How a nanobody settles on a PAAR domain protein, one edit at a time

Our target was a PAAR domain-containing protein from Burkholderiaceae; proteins of this family are best known for capping the spike of the type VI secretion system. The binder was a nanobody, a single antibody domain that reaches its target mainly through three loops, CDR1, CDR2 and CDR3. Residues in both chains are numbered straight along the sequence, not by an antibody scheme.

The target sequence: MRRFYLKVGDKSSTGGTIIGAIPSCIHHGTPLTFLGAQVVCSACGSTGRIVPKGPRWPDNMMGKEAALDGDLCACNCYPHPVMLASQSTMSQRFESHHLTDRASLATALR

The starting nanobody: QVQLVESGGGLVQAGGSLRLSCAASRSIFSRAWVGWYRQAPGKQRELVADIWNESDPNYADSVKGRFTIARDNAKNTAYLQMNSLKPEDTAVYYCNAISSERGYEALWGQGTQVTVSS

Co-folded model of the target and the binder:
């Protein structure tokens, strides 16, 4: 399974737009975004922010943690909208055994 | 199974304060997003406060300067301190957590009622 990195301008499932950037981390001319970055959600009229969902490898970029497709927008919408990547060339890759062990691995590493 | 249990709600006079607690049955808050939502009858659910990094809390405009979100990882509890309460703060308040300890699955509490009388 692959999860693609989110960028400034990427949309949520309800049409929200990512505005938070990691300026020095560029993918094809557009900055990458990060967990906690702001998302302007026109559907509910609030500004939310990207929160994690699903498996991920640690990936620190200039003190920010990478946001991936399938992460959520924590805004006034219920359920939380899903963030959608606009690109398919930069990703994290997961083997099937990684997916079965991620919750256990996260618990064990704590 | 992990449960979130809210407490600290109740009836309070306008201008008063309450502290809501969100206790987890297991250690989940060391690497977690925590949000507090509220919903009054006939109104849209509102995210009033959230925290991902202890130095970067976020607040809805309607509660800025009055509410403070915090967590205590040793006590396995998140908090919402609510000061200068107004009748429009009357709602059911819900705790929501997304933790690496749970593979980033969303956990919700049952809600606690806050009623602010004039």
């Amino acid at each position: 399974m692959r999860r693609f990195y989110l960028k400034v301008g990427d949309k949520s499932s309800t049409g929200g737009t990512i505005i938070g950037a990691i300026p020095s981390c560029i993918h094809h001319g557009t900055p990458l975004t990060f967990l906690g970055a702001q998302v302007v959600c026109s559907a509910c009229g609030s500004t939310g922010r990207i929160v994690p969902k699903g498996p991920r490898w640690p990936d620190n970029m200039m003190g920010k943690e990478a946001a991936l497709d399938g992460d959520l927008c924590a805004c006034n919408c219920y359920p939380h909208p899903v963030m959608l990547a606009s690109q398919s060339t930069m990703s994290q890759r997961f083997e099937s055994h990684h997916l079965t062990d991620r919750a256990s691995l996260a618990t064990a590493l704590r | 199974q992990v449960q979130l249990v809210e407490s600290g709600g109740g009836l309070v006079q306008a201008g008063g304060s309450l502290r809501l607690s969100c206790a987890a049955s297991r250690s989940i808050f060391s690497r977690a997003w925590v949000g507090w939502y509220r919903q009054a009858p006939g109104k849209q659910r509102e995210l009033v406060a959230d925290i991902w990094n202890e130095s970067d809390p976020n607040y809805a405009d309607s509660v800025k300067g009055r509410f403070t979100i915090a967590r205590d990882n040793a006590k396995n509890t998140a908090y919402l301190q609510m000061n200068s309460l107004k009748p429009e703060d009357t709602a059911v308040y819900y705790c929501n957590a997304i933790s690496s300890e749970r593979g980033y699955e969303a956990l919700w509490g049952q809600g606690t009622q806050v009623t602010v009388s004039s």

Everything here, the structures as well as the changes in binding, was computed by a model; none of it was measured.

In the starting design, the binder sat on a patch with a greasy middle and a charged rim. Trp33 of CDR1 lay against the target's Val51 and Ala74, Trp52 of CDR2 covered Leu35 and Pro52, and Ile98 of CDR3 rested on Val51 and Pro52. Tyr104, also in CDR3, reached Pro52, Lys53 and Arg56. Around them were charges: the binder's Asp50 and Asp56 each formed a salt bridge with the target's Arg49, and its Arg31 paired with Glu65. The framework helped too, with Tyr37 and Trp108 against His80, and Arg45 and Trp108 against Tyr78. Each design below was compared with the reference, meaning the best design so far, which at this point was the starting one.

The first design carried one edit, G103I, in CDR3. After G103I, the binder was predicted to hold on to the target about as tightly as the reference did, so the reference stayed. Gly103 had only grazed the target's Gly54, and Ile103 found no lasting partner. The pose shifted: Ile98 moved off Val51 and onto Lys53 and Leu72, while Asp56 lost its backbone hydrogen bond to Arg49. Perhaps the added greasy side chain counted for little because it had nothing to cover.

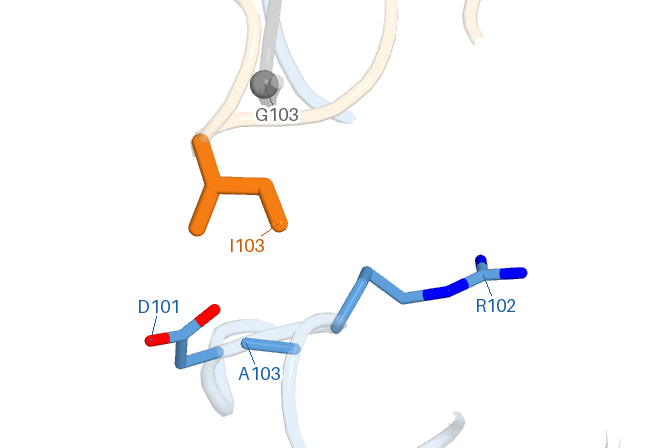
Close-up of G103I, with the old side chain in gray, the new one in orange and the target's Asp101, Arg102 and Ala103 in blue. Dashes in these pictures mark polar contacts in a single prediction; the text follows the consensus of the predictions, so the two can differ.

The next design paired W33F in CDR1 with N58Q in CDR2. Within the binder, the two changes together were predicted to decrease its affinity for the target, and the reference was kept. Phe33 still lay against Val51 and Ala74. Gln58 stayed on Arg49, as Asn58 had, and added hydrogen bonds to Gln38 and to the backbone of Thr47. Meanwhile Asp56 lost its salt bridge with Arg49. The smaller ring and the lost charge pair may both have cost something, but the pair of edits can't tell us which mattered.

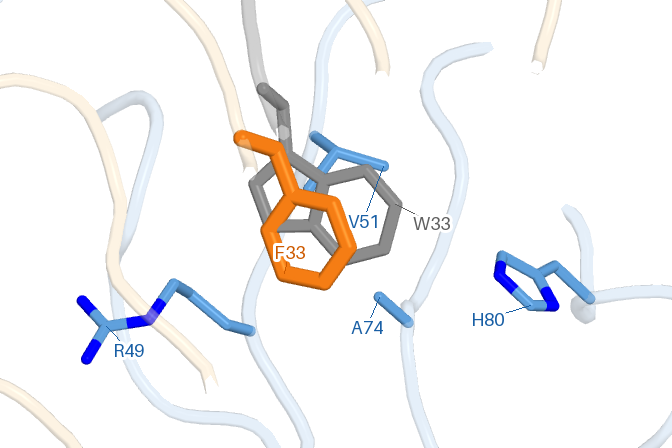
Close-up of W33F, with the target's Arg49, Val51, Ala74 and His80.

Then came D56S with P57L, neighbors in CDR2. Once both were made, the predicted interaction was preserved much as in the reference, which did not change. That is curious, because Asp56 had given Arg49 both a salt bridge and a backbone hydrogen bond, and Ser56 kept neither. Position 57 touched nothing before or after. The pose shifted, and Ile98 came away from Val51. The contacts don't explain why so little was lost.

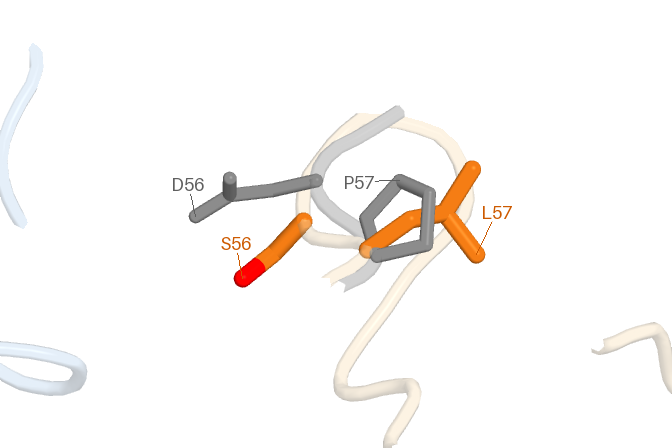
Close-up of D56S and P57L, where no target residue is close enough to be drawn.

The following design combined W52P in CDR2 with I98F in CDR3. The double edit vs. the reference: far weaker, by prediction, and it was set aside. Trp52 had covered Leu35 and Pro52, and Ile98 had rested on Val51 and Pro52. For the replacements, the model gave no pose it trusted, so there are no new contacts to read. Proline has no aromatic ring to offer at 52, which may be part of the trouble, though Phe98 could equally be to blame.

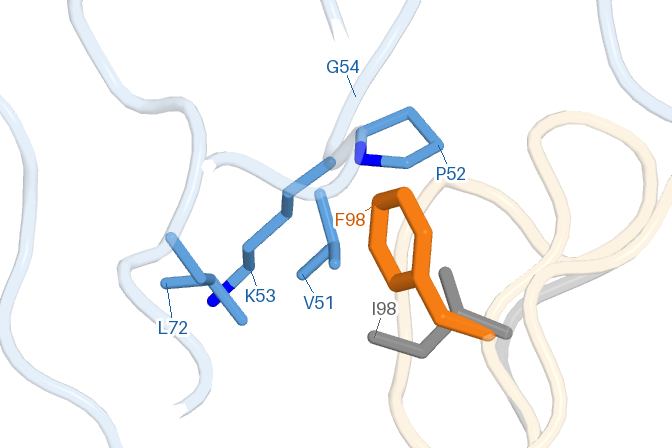
Close-up of I98F, laid onto the earlier design's pose, with the target's Val51, Pro52, Lys53, Gly54 and Leu72.

Position 52 changed again in the next design, this time as W52F, together with R102P in CDR3. Placed in the reference, the pair was predicted to shift binding favorably, by a plain margin, and this design became the new reference. Phe52 kept Leu35 and Pro52, and Pro102 settled on Pro55, where Arg102 had held nothing steadily. With a shift in pose, Ile98 gained Lys53, Leu72 and His80. Some contacts went: Leu47 left Ala74, Tyr104 left Lys53, and Asp56 lost its backbone hydrogen bond to Arg49. A smaller aromatic ring may simply have fitted well here, but the two edits share the credit.

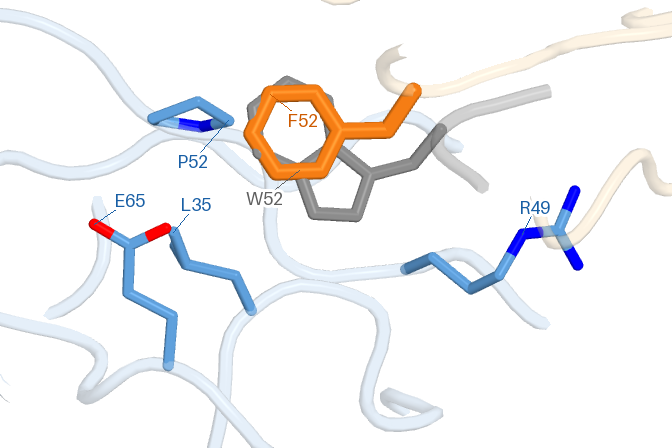
Close-up of W52F, with the target's Leu35, Arg49, Pro52 and Glu65.

From that reference, a single edit followed in CDR3: I98V. Looking at I98V, the predicted binding verdict was favorable, again plainly so, and it was carried forward. Ile98 had been touching Val51, Lys53, Leu72 and His80. Val98 gave up His80 but held the other three, and next door Ser99 gained a backbone-to-backbone hydrogen bond with Gly54. One reading is that the slimmer side chain still filled the greasy spot while letting the loop come in closer.

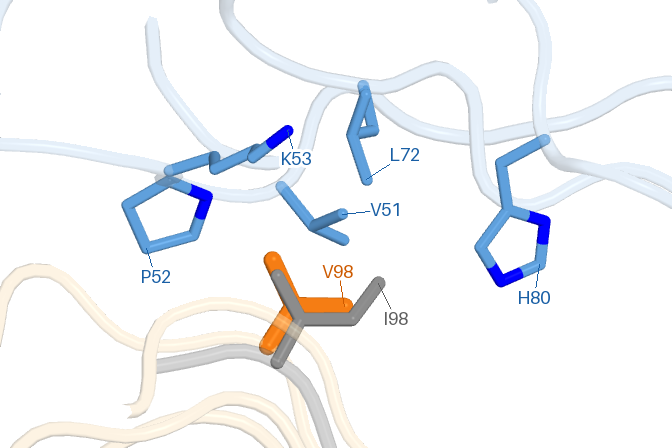
Close-up of I98V, with the target's Val51, Pro52, Lys53, Leu72 and His80.

Next were P57T in CDR2 and G103N in CDR3. After these edits, the binder was predicted to grip the target about as tightly as the reference, which stayed in place. Thr57 touched nothing, like Pro57 before it. Asn103 made a hydrogen bond to the backbone of Leu99, and Pro102 also met Leu99. Asp50 and Asp56 both regained salt bridges with Arg49, while Asn58 lost its hydrogen bond to that same arginine. These gains and losses may roughly have cancelled.

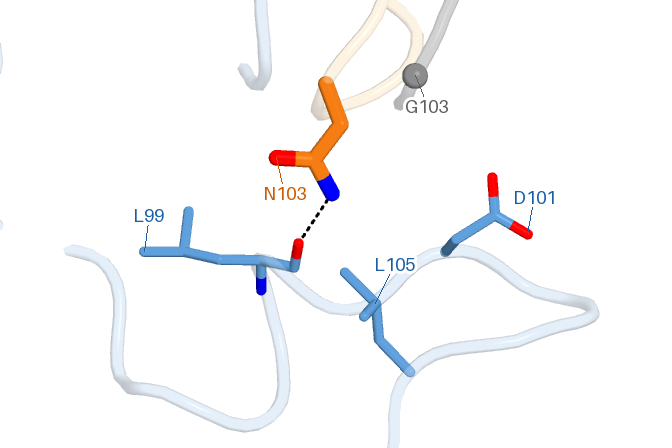
Close-up of G103N, with the target's Leu99, Asp101 and Leu105.

A lone edit came next, E105M, near the end of CDR3. Within the binder, this change was predicted to lower affinity for the target by a large amount, so it was dropped. Both Glu105 and Met105 lay against Lys53, so the contact survived on paper. What disappeared was a negative charge beside a positively charged lysine, and that is the likeliest reason for the fall.

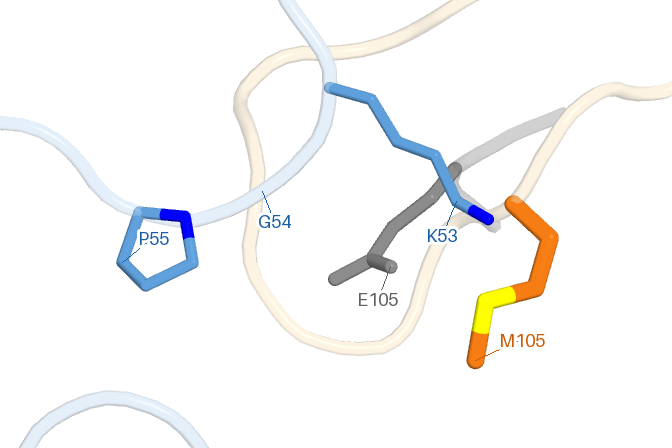
Close-up of E105M, with the target's Lys53, Gly54 and Pro55.

The next design joined N58S in CDR2 to G103N. Once they were made, the modelled interaction was preserved at about the reference's level, and the reference stood. Asn58 had both rested on Arg49 and hydrogen bonded to it; Ser58 kept only the first. Asn103 just brushed Leu99 this time. Asp50 picked up a salt bridge with Arg49, which may have made up for the missing hydrogen bond.

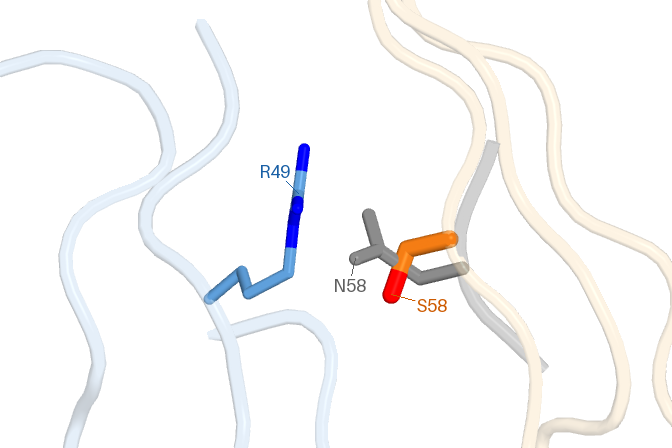
Close-up of N58S, with the target's Arg49.

Then W33L in CDR1 was combined with E105Q in CDR3. The pair vs. the reference: weaker, by prediction, and not kept. Trp33 had covered Val51 and Ala74; Leu33 touched Arg49 and Val51 instead. Gln105 lost the contact Glu105 had with Lys53. In the shifted pose, Arg31 met Pro52 and paired with Glu65, but it also came close to Arg56, a like charge. Tyr37 lost His80 and its hydrogen bond to the backbone of Cys75, and Arg45 lost Tyr78. Losing an aromatic ring and a negative charge together could well account for this, in unknown shares.

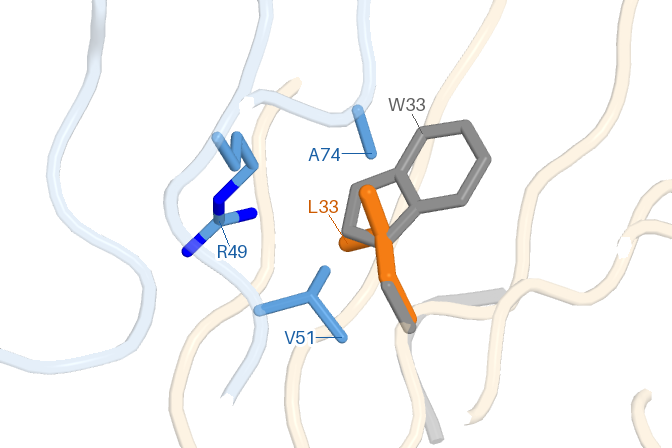
Close-up of W33L, with the target's Arg49, Val51 and Ala74.

F52T in CDR2 and P102R in CDR3 made up the following design. Placed in the reference, they were predicted to shift binding unfavorably, and by a lot, so neither was kept. Phe52 had covered Leu35 and Pro52, while Thr52 only skimmed Arg49. The binder's Arg102 brushed the target's Pro55, Trp57, Arg102 and Leu105. Trp33 slid off Ala74 toward Leu35, Gly36 and Pro52, and hydrogen bonds from Tyr37 and Asn58 were lost. A small, polar threonine is a poor stand-in for a greasy ring, although the new arginine may have hurt as well.

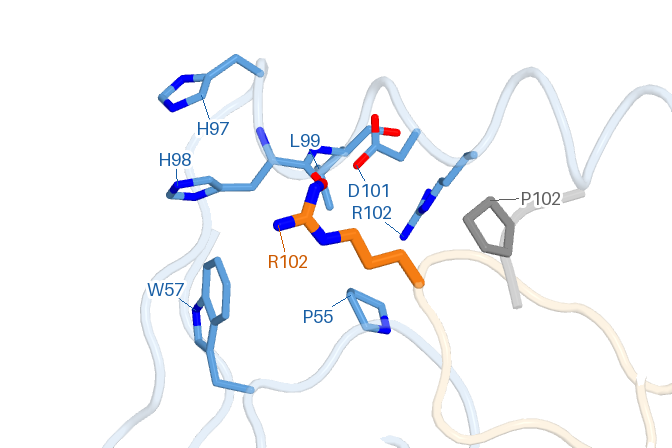
Close-up of P102R, with the target's Pro55, Trp57, His97, His98, Leu99, Asp101 and Arg102.

After that came S100A and E105L, both in CDR3. Looking at this pair, the predicted binding verdict was strongly unfavorable, and the reference held. Ser100 had sat against Arg56; Ala100 touched Pro52 instead. Leu105 had no steady contact where Glu105 had met Lys53. Removing the negative charge beside that lysine is a plausible cause, but the loss of the serine's hydroxyl can't be ruled out.

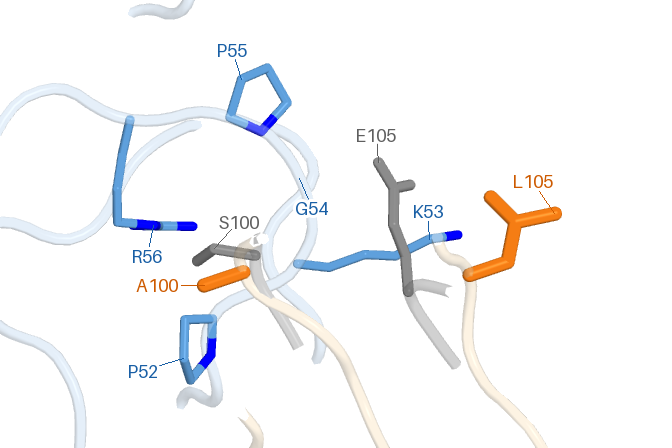
Close-up of S100A and E105L, with the target's Pro52, Lys53, Gly54, Pro55 and Arg56.

P57T was then tried by itself. After P57T, the binder was expected to hold the target about as tightly as the reference, which stayed as it was. Neither Pro57 nor Thr57 touched the target. Nearby, Asp50 and Asp56 gained salt bridges with Arg49 while Asn58 lost its hydrogen bond to it, a trade that may have come out even.

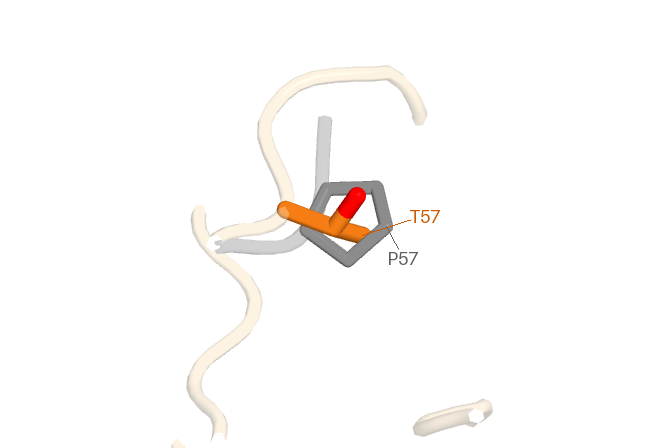
Close-up of P57T, where no target residue is close enough to be drawn.

The next design held W33I in CDR1 and S99M in CDR3. Within the binder, these changes were predicted to cut affinity for the target sharply, and they were not carried forward. Trp33 had lain on Val51 and Ala74, and Ser99 had bonded through its backbone to the backbones of Pro52 and Gly54. No trustworthy pose came back for the new residues. Isoleucine lacks tryptophan's broad aromatic surface, which may have mattered, but Met99 is just as much a suspect.

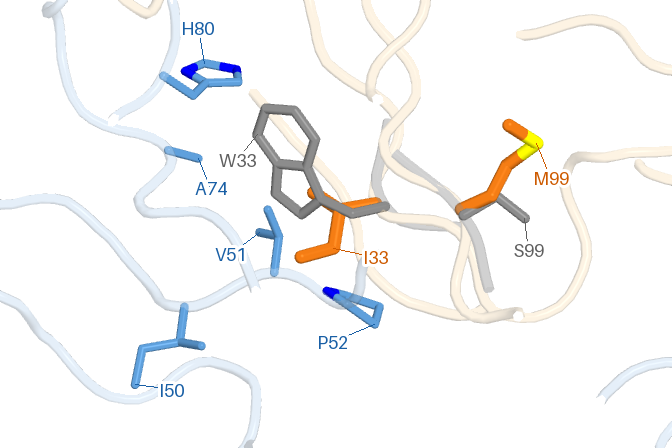
Close-up of W33I and S99M, laid onto the earlier design's pose, with the target's Ile50, Val51, Pro52, Ala74 and His80.

G103N had its turn alone. Once it was made, the predicted interaction was preserved about as in the reference, so nothing changed hands. Asn103 formed a hydrogen bond to the backbone of Leu99, where Gly103 had made no steady contact. The pose shifted, though, and Asn58 lost its hydrogen bond to Arg49. One polar contact gained for another lost would fit a flat result.

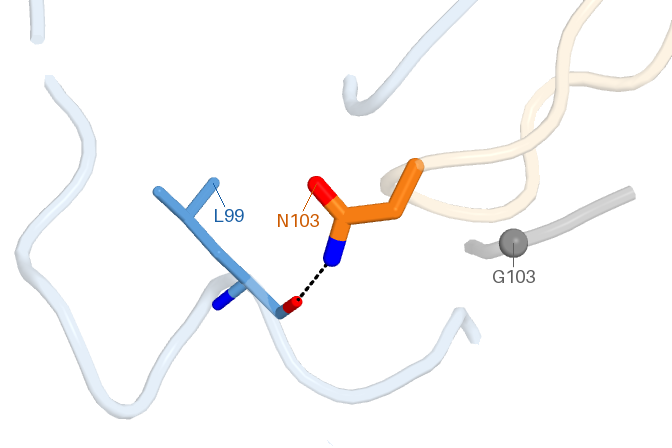
Close-up of G103N, with the target's Leu99.

Next, S55G was made alongside P57T, both in CDR2. The pair vs. the reference: plainly stronger, by prediction, and it became the new reference. Neither position touched the target before or after. The visible change was at Phe52, which left Leu35 and took up Gly36 and Val51. Since P57T alone had made no real difference, the gain seems to need S55G, by itself or in combination. Glycine is more flexible than serine, which may have let the loop resettle.

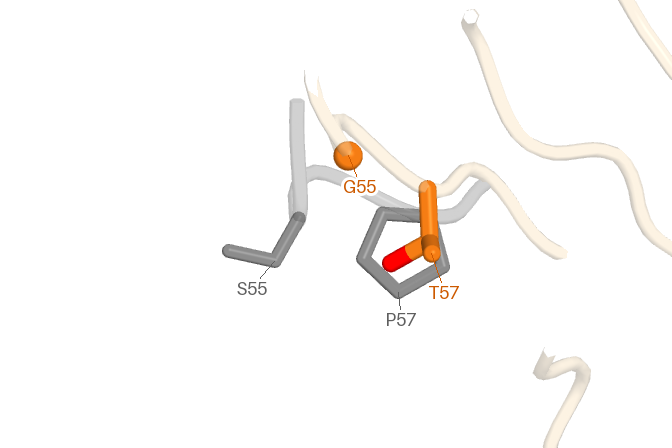
Close-up of S55G and P57T, where no target residue is close enough to be drawn.

On that reference, S100Q and P102I were made in CDR3. Placed there, they were predicted to shift binding very unfavorably, and the reference stayed. Ser100 had lightly touched the stretch from Pro52 to Arg56, and Pro102 had brushed Leu99; Gln100 and Ile102 held nothing steadily. The pose shifted, and Val98 lost Val51 and Lys53. New contacts, including a salt bridge from Asp50 to Arg49, did not make up for it. The bulkier side chains may have pushed the loop away from the surface.

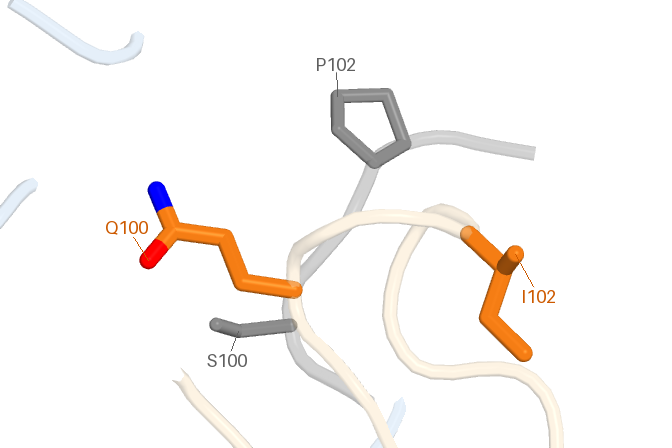
Close-up of S100Q and P102I, where no target residue is close enough to be drawn.

Another CDR3 pair followed, N96Y and V98L. Looking at these two edits, the predicted verdict was again strongly unfavorable, and they were left out. Asn96 had hydrogen bonded to His80; Tyr96 lay against it instead. Leu98 kept Val51 and Leu72 but lost Lys53, and the backbone bond between Ser99 and Gly54 went too. Tyr37 did gain a hydrogen bond to His80. Extra bulk at both positions may have disturbed a close-fitting loop.

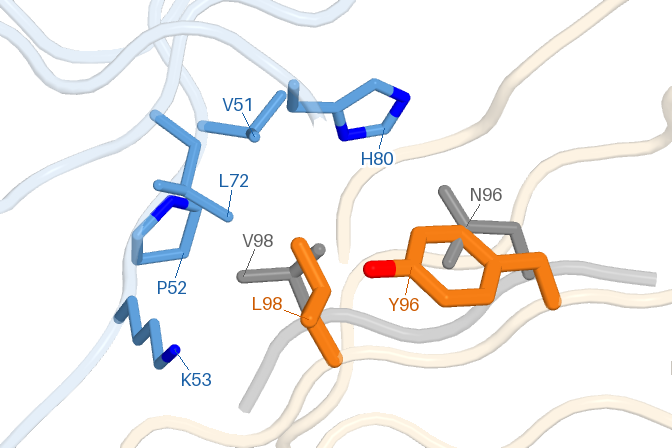
Close-up of N96Y and V98L, with the target's Val51, Pro52, Lys53, Leu72 and His80.

That left the design with W52F, S55G, P57T, I98V and R102P as the best overall, predicted to bind far more strongly than the starting one.

The best design: QVQLVESGGGLVQAGGSLRLSCAASRSIFSRAWVGWYRQAPGKQRELVADIFNEGDTNYADSVKGRFTIARDNAKNTAYLQMNSLKPEDTAVYYCNAVSSEPGYEALWGQGTQVTVSS

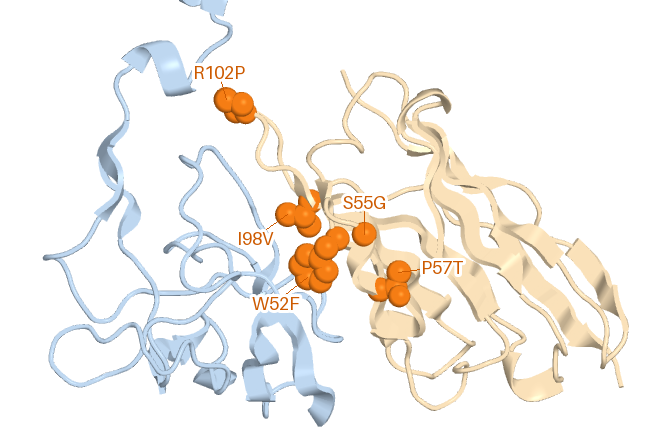
The whole final complex, with the target in pale blue, the binder in pale orange, and the side chains that differ from the start as orange spheres.

So what does this target seem to want? At its center, the predictions favor greasy side chains of the right size. At position 33, tryptophan, against Val51 and Ala74, outlasted phenylalanine, leucine and isoleucine, though each of those arrived with a second edit. At 52, phenylalanine did well, while proline and threonine appeared only in designs that fell badly. At 98, valine is the clearest case, since it improved on isoleucine alone; the larger phenylalanine and leucine turned up only in failing pairs.

Beside Lys53, the predictions favor a negative charge. Glu105 is worth keeping: methionine alone was costly there, and glutamine and leucine appeared in weaker pairs. From 96 to 102, small changes seem safest. Asn96, Ser99 and Ser100 were each part of designs that fell sharply when they were replaced, and proline at 102 fared better than arginine or isoleucine, all with the doubt that comes from paired edits.

Around Arg49, the surface looked forgiving. Asp50, Asp56 and Asn58 traded polar contacts with it, and serine at 56 or 58 was tolerated in the pairs tried. Positions 57 and 103 also took changes with little effect, so they are poor places to look for large gains. Glycine at 55 is a useful reminder that a residue touching nothing may still help its neighbors sit well. Tyr37, Arg45 and Trp108, against Tyr78 and His80, were never varied, so their worth remains an open question.